A nanobody against a helix-turn-helix protein from Peptacetobacter hiranonis

The binder covers a largely helical surface of its target, a DNA-binding helix-turn-helix protein from Peptacetobacter hiranonis. The patch spans one helix, the end of another and nearby loops, and mixes nonpolar side chains with polar and charged ones. None of these binders has been made or assayed, so every structure and binding effect is a prediction.

Target sequence, possibly one domain of the protein: MEVQILKNEKLKRLRLRNGFTQESLANKANMKPSTYVKKENGITKFTVEEAFIISQILGCRIEDIFLNTKQPNGYKKEGN

Starting nanobody: QVQLVESGGGLVQAGGSLRLSCAASGRGFSDYSFGWFRQAPGKERDIVAAIMWIGGRTYYADSVKGRFTISRDNAKNTVYLQMNSLKPEDTAVYYCNAVNVGGPNSPVSDSWGQGTQVTVSS

Folding the sequences together gives this model.
Amino acid sequence: MEVQILKNEKLKRLRLRNGFTQESLANKANMKPSTYVKKENGITKFTVEEAFIISQILGCRIEDIFLNTKQPNGYKKEGN
Amino acid sequence: QVQLVESGGGLVQAGGSLRLSCAASGRGFSDYSFGWFRQAPGKERDIVAAIMWIGGRTYYADSVKGRFTISRDNAKNTVYLQMNSLKPEDTAVYYCNAVNVGGPNSPVSDSWGQGTQVTVSS
Repeated sequence: MEVQILKNEKLKRLRLRNGFTQESLANKANMKPSTYVKKENGITKFTVEEAFIISQILGCRIEDIFLNTKQPNGYKKEGN
Repeated sequence: QVQLVESGGGLVQAGGSLRLSCAASGRGFSDYSFGWFRQAPGKERDIVAAIMWIGGRTYYADSVKGRFTISRDNAKNTVYLQMNSLKPEDTAVYYCNAVNVGGPNSPVSDSWGQGTQVTVSS
């Protein structure tokens, strides 16, 4: 099955607005930078725990951490 | 650090109500954001509701919107989850999680409770 990978542009804007690089946000959230980069780029999905933590750091909605489009594979959006 | 103890779970008929409590001990309750998570047997843990330390904004999973309400009482260092119109699919162990963002140069810290069982019979 082919997975359509969609970058999370809203999360990227929120991160930049809050003054974080991908590395510095990853470190703040206790994540490896390479893991964070893959998840922001939609290659892998944030866990609900990670989404909660990142939303607290950025002062944004948890939904903003999840991709806002359909996900043909992996995480379901029921936990927005 | 904060220590969390959940309570208020139990057996209830579908359509019924329960109120879960998450009692926090330790310093800085008002600096924490709190989340209620749940895990049914054989499933991944999922987020149910959260209450933010900034501005008191709340979050609800679509499956519980309009039925569940999260609240906090800073005087009692306690977070609540009011669960109304319960359904069998709400059956799970419910966990409280507390997150302290901390200062700009510190990693986030978080703490978990041990969980409380909620069972909704049809």

Residues are numbered sequentially along each chain, not by an antibody scheme. Every substitution is in the binder, and each trial is compared with the parent sequence, meaning the best design up to that point.

Q: What happens with V99->W and V108->Y, both in CDR3?

A: The variant is predicted to bind far worse. In the parent sequence, V99 rests against target F52 and Q56. V108 fits against target K28, I53 and I57, while its backbone hydrogen-bonds to K28 and N30. The variant has no reliable pose. Aromatic rings may be too large for spaces that suit valine, though either substitution could be responsible.

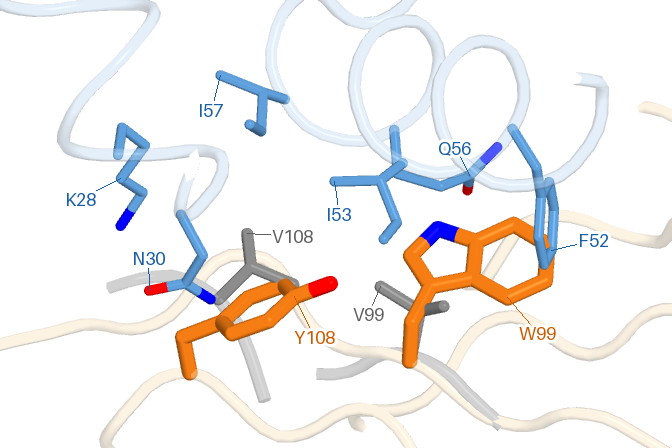
V108->Y and V99->W overlaid on the parent's pose near target K28, N30, F52, I53, Q56 and I57, with old side chains gray, new ones orange and target residues blue. Throughout, dashed lines are the polar contacts of just the one model drawn; some don't hold up in repeat predictions, and the text doesn't count them.

Q: How does M52->R in CDR2 fare together with N100->G in CDR3?

A: Predicted affinity decreases. M52 only grazes target Q56, C60 and I62, and N100 has no lasting contact. The variant cannot be placed with confidence, so the cause is uncertain. Arginine may be awkward beside a partly nonpolar surface, or glycine may loosen CDR3.

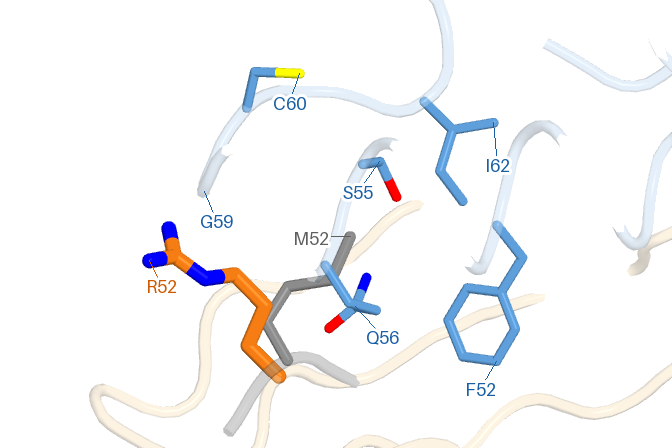
M52->R overlaid on the parent's pose, with target F52, Q56, C60 and I62.

Q: What is the effect of A50->F in CDR2 with V101->N in CDR3?

A: The pair is computed to be strongly unfavorable. A50 sits against target F52. V101 lies on target Q56 and I57 and hydrogen-bonds to K28 through its backbone. No dependable complex emerges for the variant. Phenylalanine could crowd F52, and polar asparagine could be a poor partner for I57.

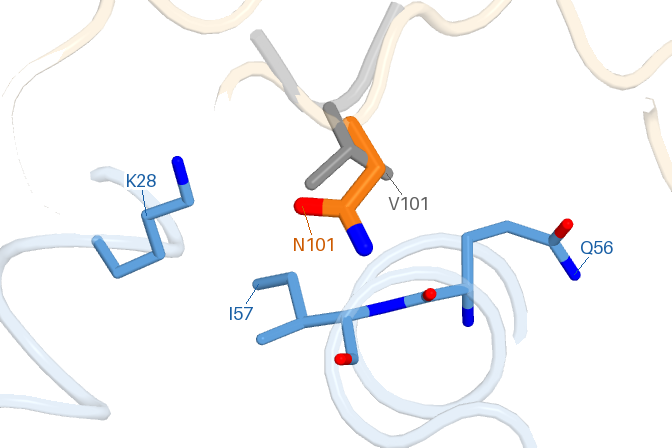
V101->N overlaid on the parent's pose, with target K28, Q56 and I57.

Q: Suppose S33->N in CDR1 is combined with R57->I in CDR2. What follows?

A: By the model, this variant is less likely to bind. S33 nestles against target F52 and Q56 and hydrogen-bonds to Q56, whereas R57 just brushes target R61. The new binding geometry is unresolved. Asparagine can also form hydrogen bonds, but may be too long for serine's place; R57->I may contribute too.

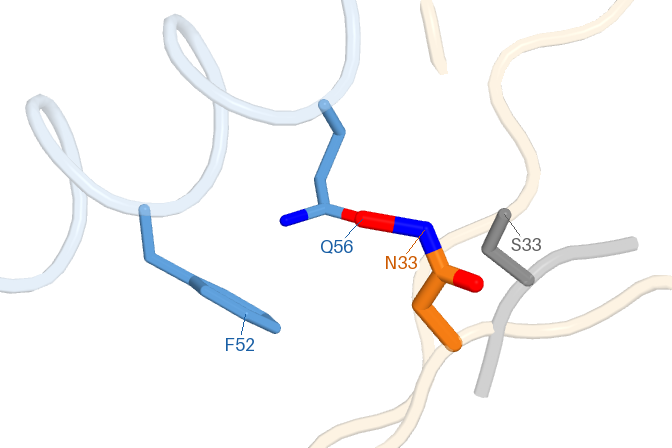
S33->N beside target F52 and Q56.

Q: What comes of I54->N in CDR2 with G103->P in CDR3?

A: Predicted affinity increases. Position 54 has no stable target contact with either residue, and P103 keeps the backbone hydrogen bond that G103 makes to target K28. These contacts do not explain the gain. Proline may stiffen the loop in a useful shape, but its effect cannot be separated from that of N54. Both substitutions enter the parent sequence.

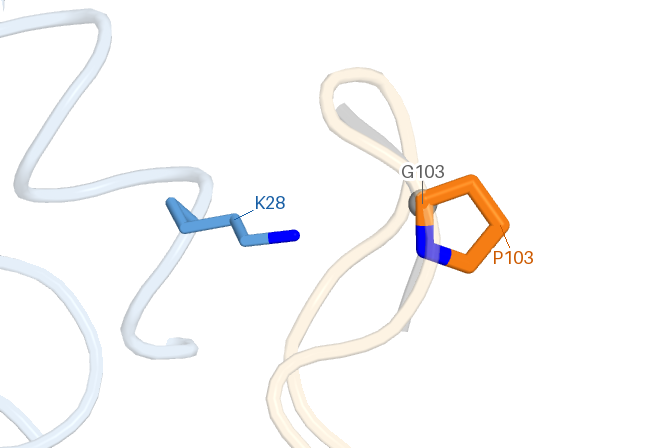
G103->P beside target K28.

Q: How does A50->F do when paired with V101->W?

A: Predicted affinity is much lower. In the parent sequence, A50 meets target F52, while V101 lies against Q56 and bonds to K28 through its backbone. The variant finds no convincing pose. Both substitutions add considerable bulk at existing contacts. A50->F is shared with an earlier unfavorable pair, which makes it suspect without establishing it as the cause.

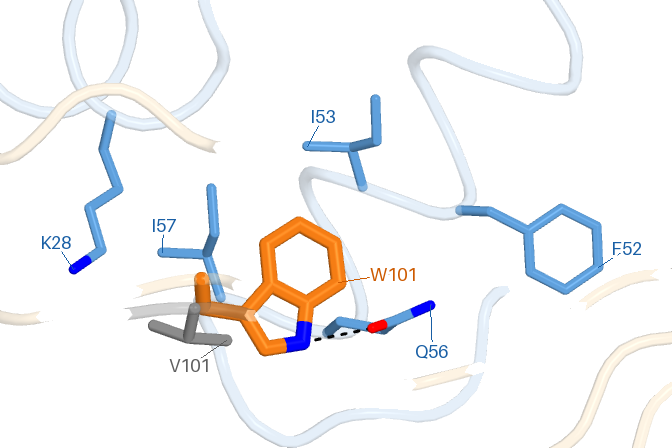
V101->W among target K28, F52, I53, Q56 and I57.

Q: What about S33->L in CDR1 with S106->R in CDR3?

A: This design is predicted to bind much worse, and its placement on the target is uncertain. Leucine lacks the hydroxyl of S33, which hydrogen-bonds to target Q56, and needs more room beside F52. S106 bonds to target K28 through its backbone, so arginine might bring a positive charge close to that lysine. Either could account for the loss.

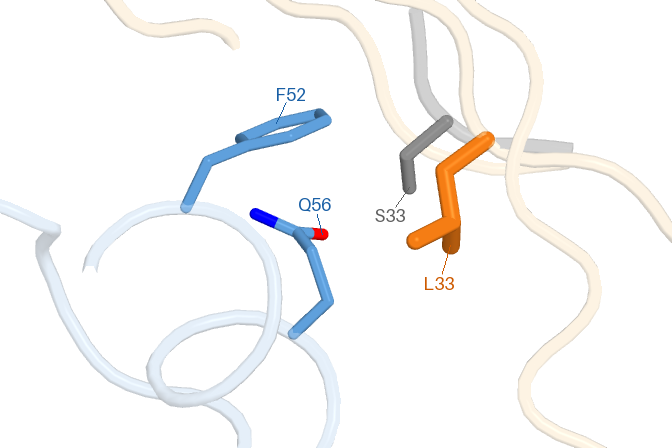
S33->L beside target F52 and Q56.

Q: What do G35->D in CDR1 and P103->V in CDR3 do?

A: Predicted affinity decreases sharply. G35 lightly touches target F52, and the P103 backbone bonds to target K28. No trustworthy pose is found for the variant. Aspartate may bury a charge next to an aromatic ring, while valine gives up whatever restraint proline places on the loop.

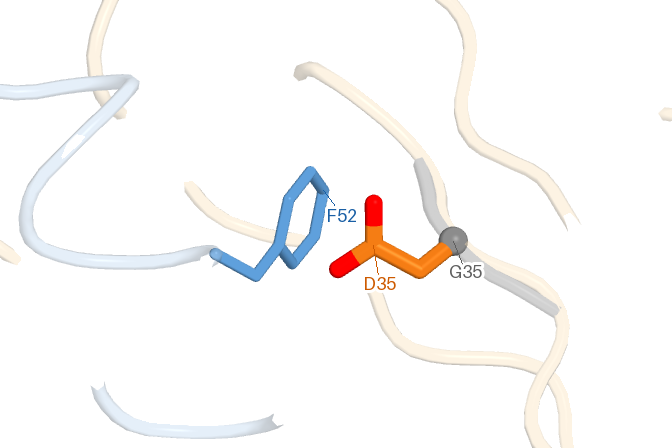
G35->D overlaid on the parent's pose, with target F52.

Q: What is the result of G35->E with P104->Q in CDR3?

A: The model makes this variant far less likely to bind. The original residues make only glancing contact, G35 with target F52 and P104 with target K28, and the new arrangement is undetermined. Glycine may matter for the space it leaves beside F52, although P104->Q could share the blame.

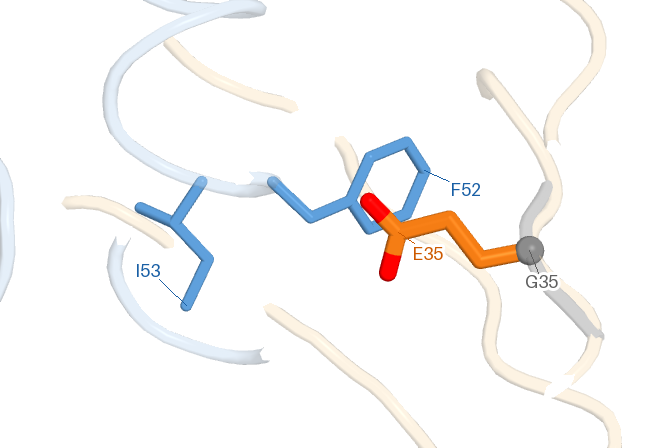
G35->E overlaid on the parent's pose, with target F52 and I53.

Q: What does V108->L do on its own?

A: It is computed to be highly unfavorable. V108 fits against target K28, I53 and I57, with backbone hydrogen bonds to K28 and N30, whereas the leucine variant has no well-defined pose. Leucine is also nonpolar, but it is longer and branches farther from the backbone. This single substitution suggests that the site demands a particular shape as well as a nonpolar side chain.

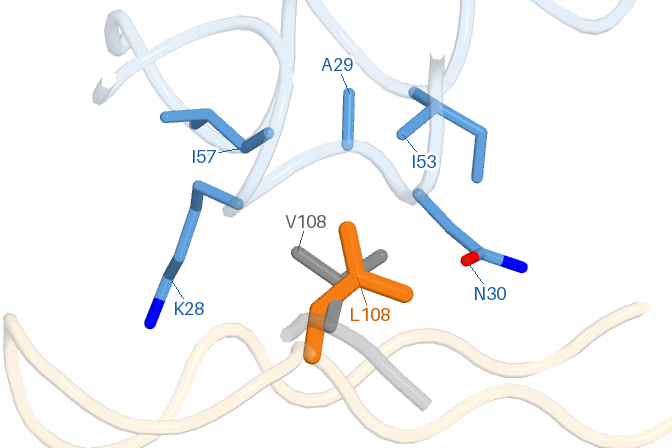
V108->L among target K28, A29, N30, I53 and I57.

Q: How do S106->T and D110->S, both in CDR3, affect the design?

A: Predicted affinity is much higher. T106 retains the backbone hydrogen bond to target K28, and S110 skims target I53 just as D110 does. Elsewhere, binder M52 now presses against target F52, and V99 against I53. Removing a negative charge near nonpolar I53 may let the binder settle closer, or threonine may steady the loop. Neither can be credited alone, and both join the parent sequence.

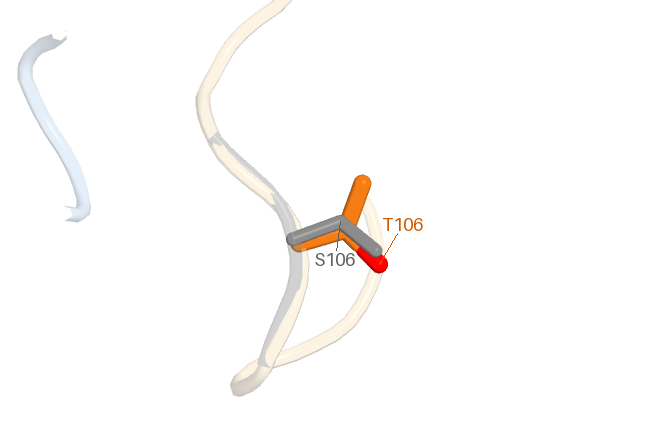
S106->T, with no target residue close enough to be drawn.

Q: What is the effect of P104->A alone?

A: Predicted affinity is essentially unchanged. Alanine, like proline, makes only faint contact with target K28, so the ring appears dispensable here. The parent sequence keeps P104.

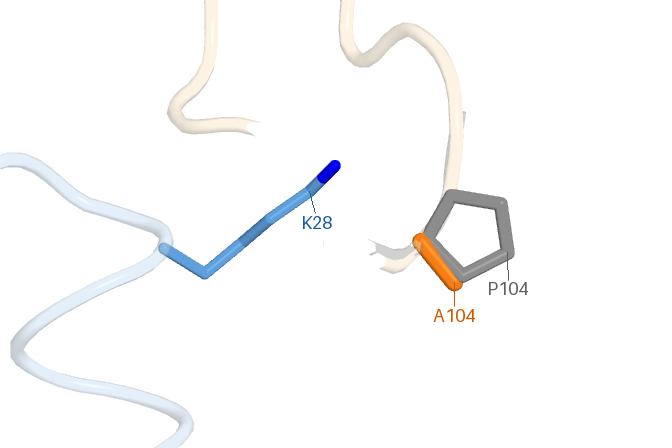
P104->A beside target K28.

Q: What follows from G102->A with P107->V in CDR3?

A: The variant is predicted to bind far worse. G102 only grazes target K28, while A102 forms a backbone hydrogen bond to it. P107 brushes target N27, K28 and N30, while V107 lies against N30. Binder S110 and W112 also gain hydrogen bonds to target E49.

However, binder R45 loses a salt bridge to E49, V99 loses its packing on I53, and V101 loses its backbone bond to K28. Replacing a glycine and a proline may reshape CDR3, trading established contacts for less useful ones.

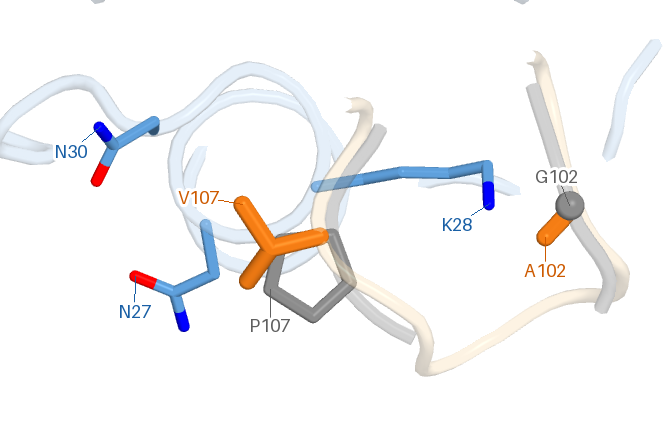
P107->V and G102->A near target N27, K28 and N30.

Q: How does the CDR3 pair N97->R and V108->A fare?

A: Predicted affinity decreases steeply. N97 hardly reaches target F52, whereas R97 lies against F52 and I53 and hydrogen-bonds to the E49 backbone. A108 keeps the backbone bonds to target K28 and N30 and the contact with I57, but no longer packs against K28 or I53. Binder M52 shifts from target F52 to Q56. Alanine may underfill the valine site, and arginine's new contacts may come at the cost of burying a charge.

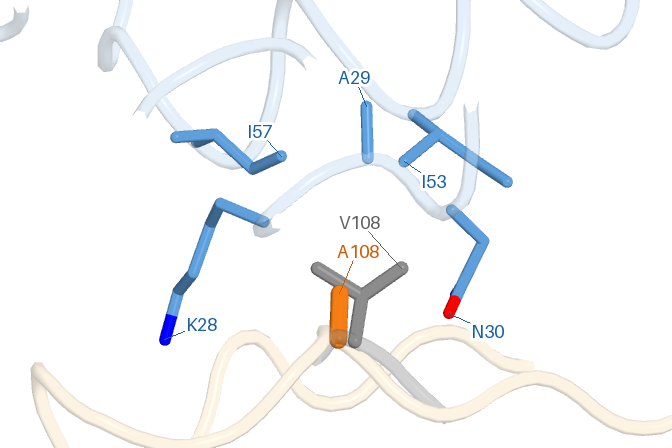
V108->A among target K28, A29, N30, I53 and I57.

Q: What happens with M52->S alone in CDR2?

A: The design is predicted to bind better. M52 rests on target F52, while serine only brushes Q56, and binder V99 also loses its packing against Q56. The contacts therefore offer no direct explanation. A small side chain may relieve crowding or avoid the cost of immobilizing flexible methionine, which would also fit the unfavorable pair containing long R52. S52 is carried into the parent sequence.

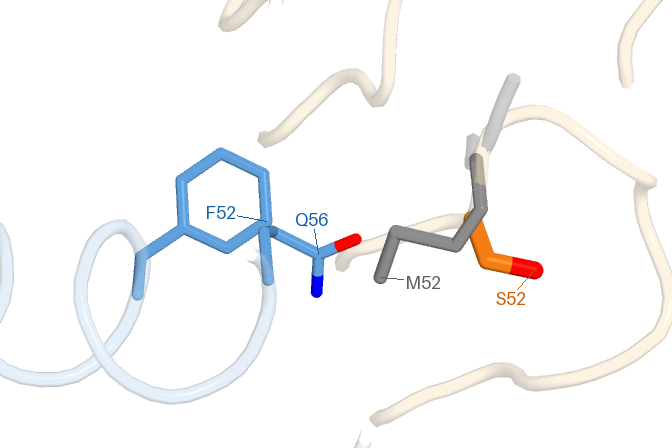
M52->S beside target F52 and Q56.

Q: What do T58->V in CDR2 and T106->M in CDR3 change?

A: Predicted affinity stays about level. Position 58 has no sustained target contact either way, and M106 preserves the backbone bond to target K28. Binder R57 gains a hydrogen bond to the target G59 backbone without evident benefit. Since position 106 binds through its backbone, it seems to allow some choice of side chain. Neither substitution is kept.

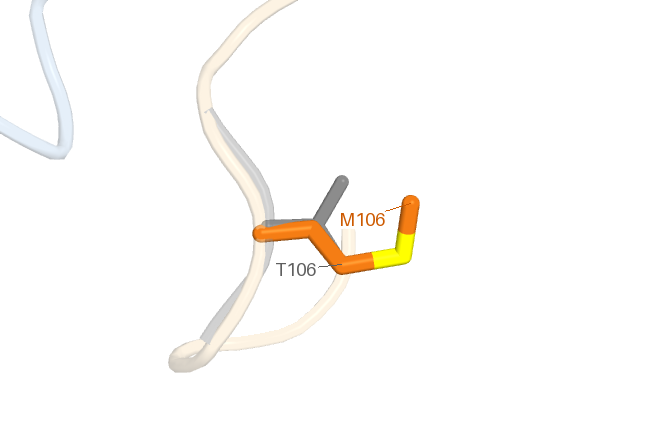
T106->M, with no target residue near enough to be shown.

Q: What is the outcome of G35->N with V108->I?

A: The combination is computed to be very unfavorable. In the parent sequence, G35 lies just within reach of target F52, while V108 contacts K28, N30, I53 and I57. The variant yields no secure pose. Asparagine is uncharged but still fills space that glycine leaves open, and isoleucine keeps valine's branching but adds a carbon. Crowding at either site is plausible.

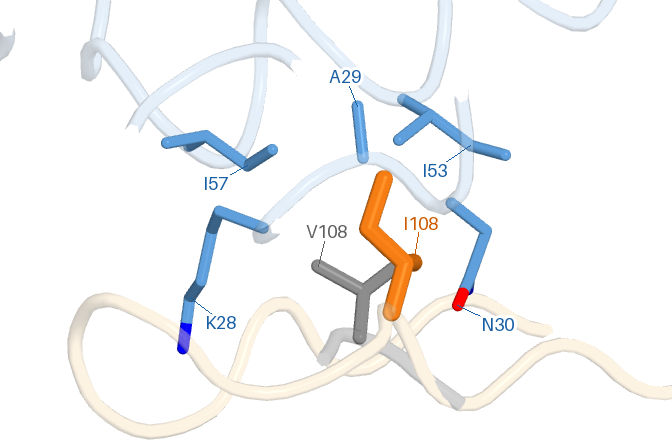
V108->I overlaid on the parent's pose, with target K28, A29, N30, I53 and I57.

Q: What does G56->L in CDR2 do?

A: It is computed to be roughly neutral. Neither residue holds a contact with the target, which probably explains the tolerance. Binder R57 again gains a hydrogen bond to the target G59 backbone with no clear payoff. The parent sequence retains G56.

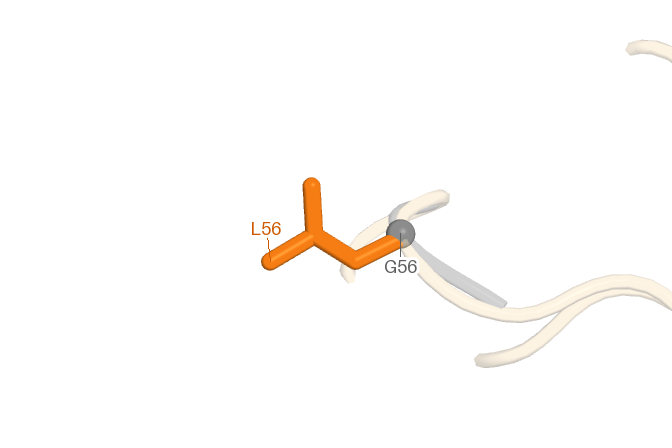
G56->L, with no target residue close enough to appear.

The best design overall carries M52->S, I54->N, G103->P, S106->T and D110->S. It is predicted to bind far better than the starting nanobody, and its interface is modelled with confidence.

Final sequence: QVQLVESGGGLVQAGGSLRLSCAASGRGFSDYSFGWFRQAPGKERDIVAAISWNGGRTYYADSVKGRFTISRDNAKNTVYLQMNSLKPEDTAVYYCNAVNVGPPNTPVSSSWGQGTQVTVSS

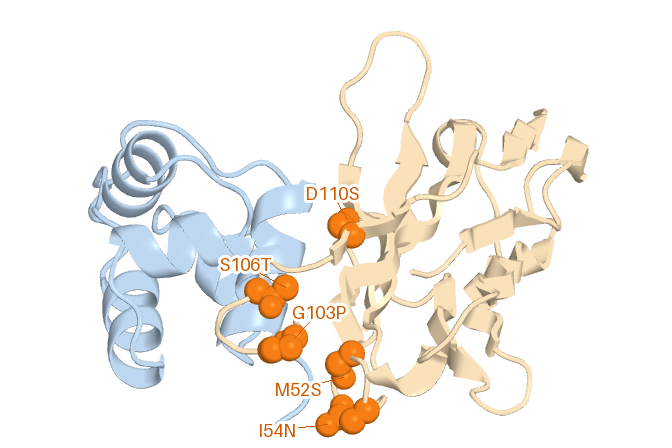
The whole final complex, with the target pale blue, the binder pale orange and side chains that differ from the start as orange spheres.

The predictions favor a close, mostly nonpolar fit around target V48, F52, I53 and I57. Binder F37 and I47 cover V48 and F52, A50 meets F52, and V99 spans F52 and I53. V101 lies on Q56 and I57, while small, polar S33 hydrogen-bonds to Q56. Around this center, F37 and W112 contact target E49, Y59 covers I62 and E63, R57 meets C60, and D62 meets Y75.

Target K28 appears to call for a suitably shaped CDR3, with backbone hydrogen bonds from binder positions 101, 102, 103, 106 and 108. Valine is favored at 108, where it also packs against I53 and I57: leucine alone is strongly unfavorable, as is every pair that changes it. Serine is favored over methionine at 52. N54 with P103, and T106 with S110, are supported only as pairs, while 56, 58 and 104 tolerate some variation.

On the evidence of paired substitutions, the predictions discourage extra bulk at 33, 50, 99 and 101, polar or charged side chains in place of G35, and replacing G102 and P107 together. They favor compact side chains that preserve the fit, even over alternatives that add contacts.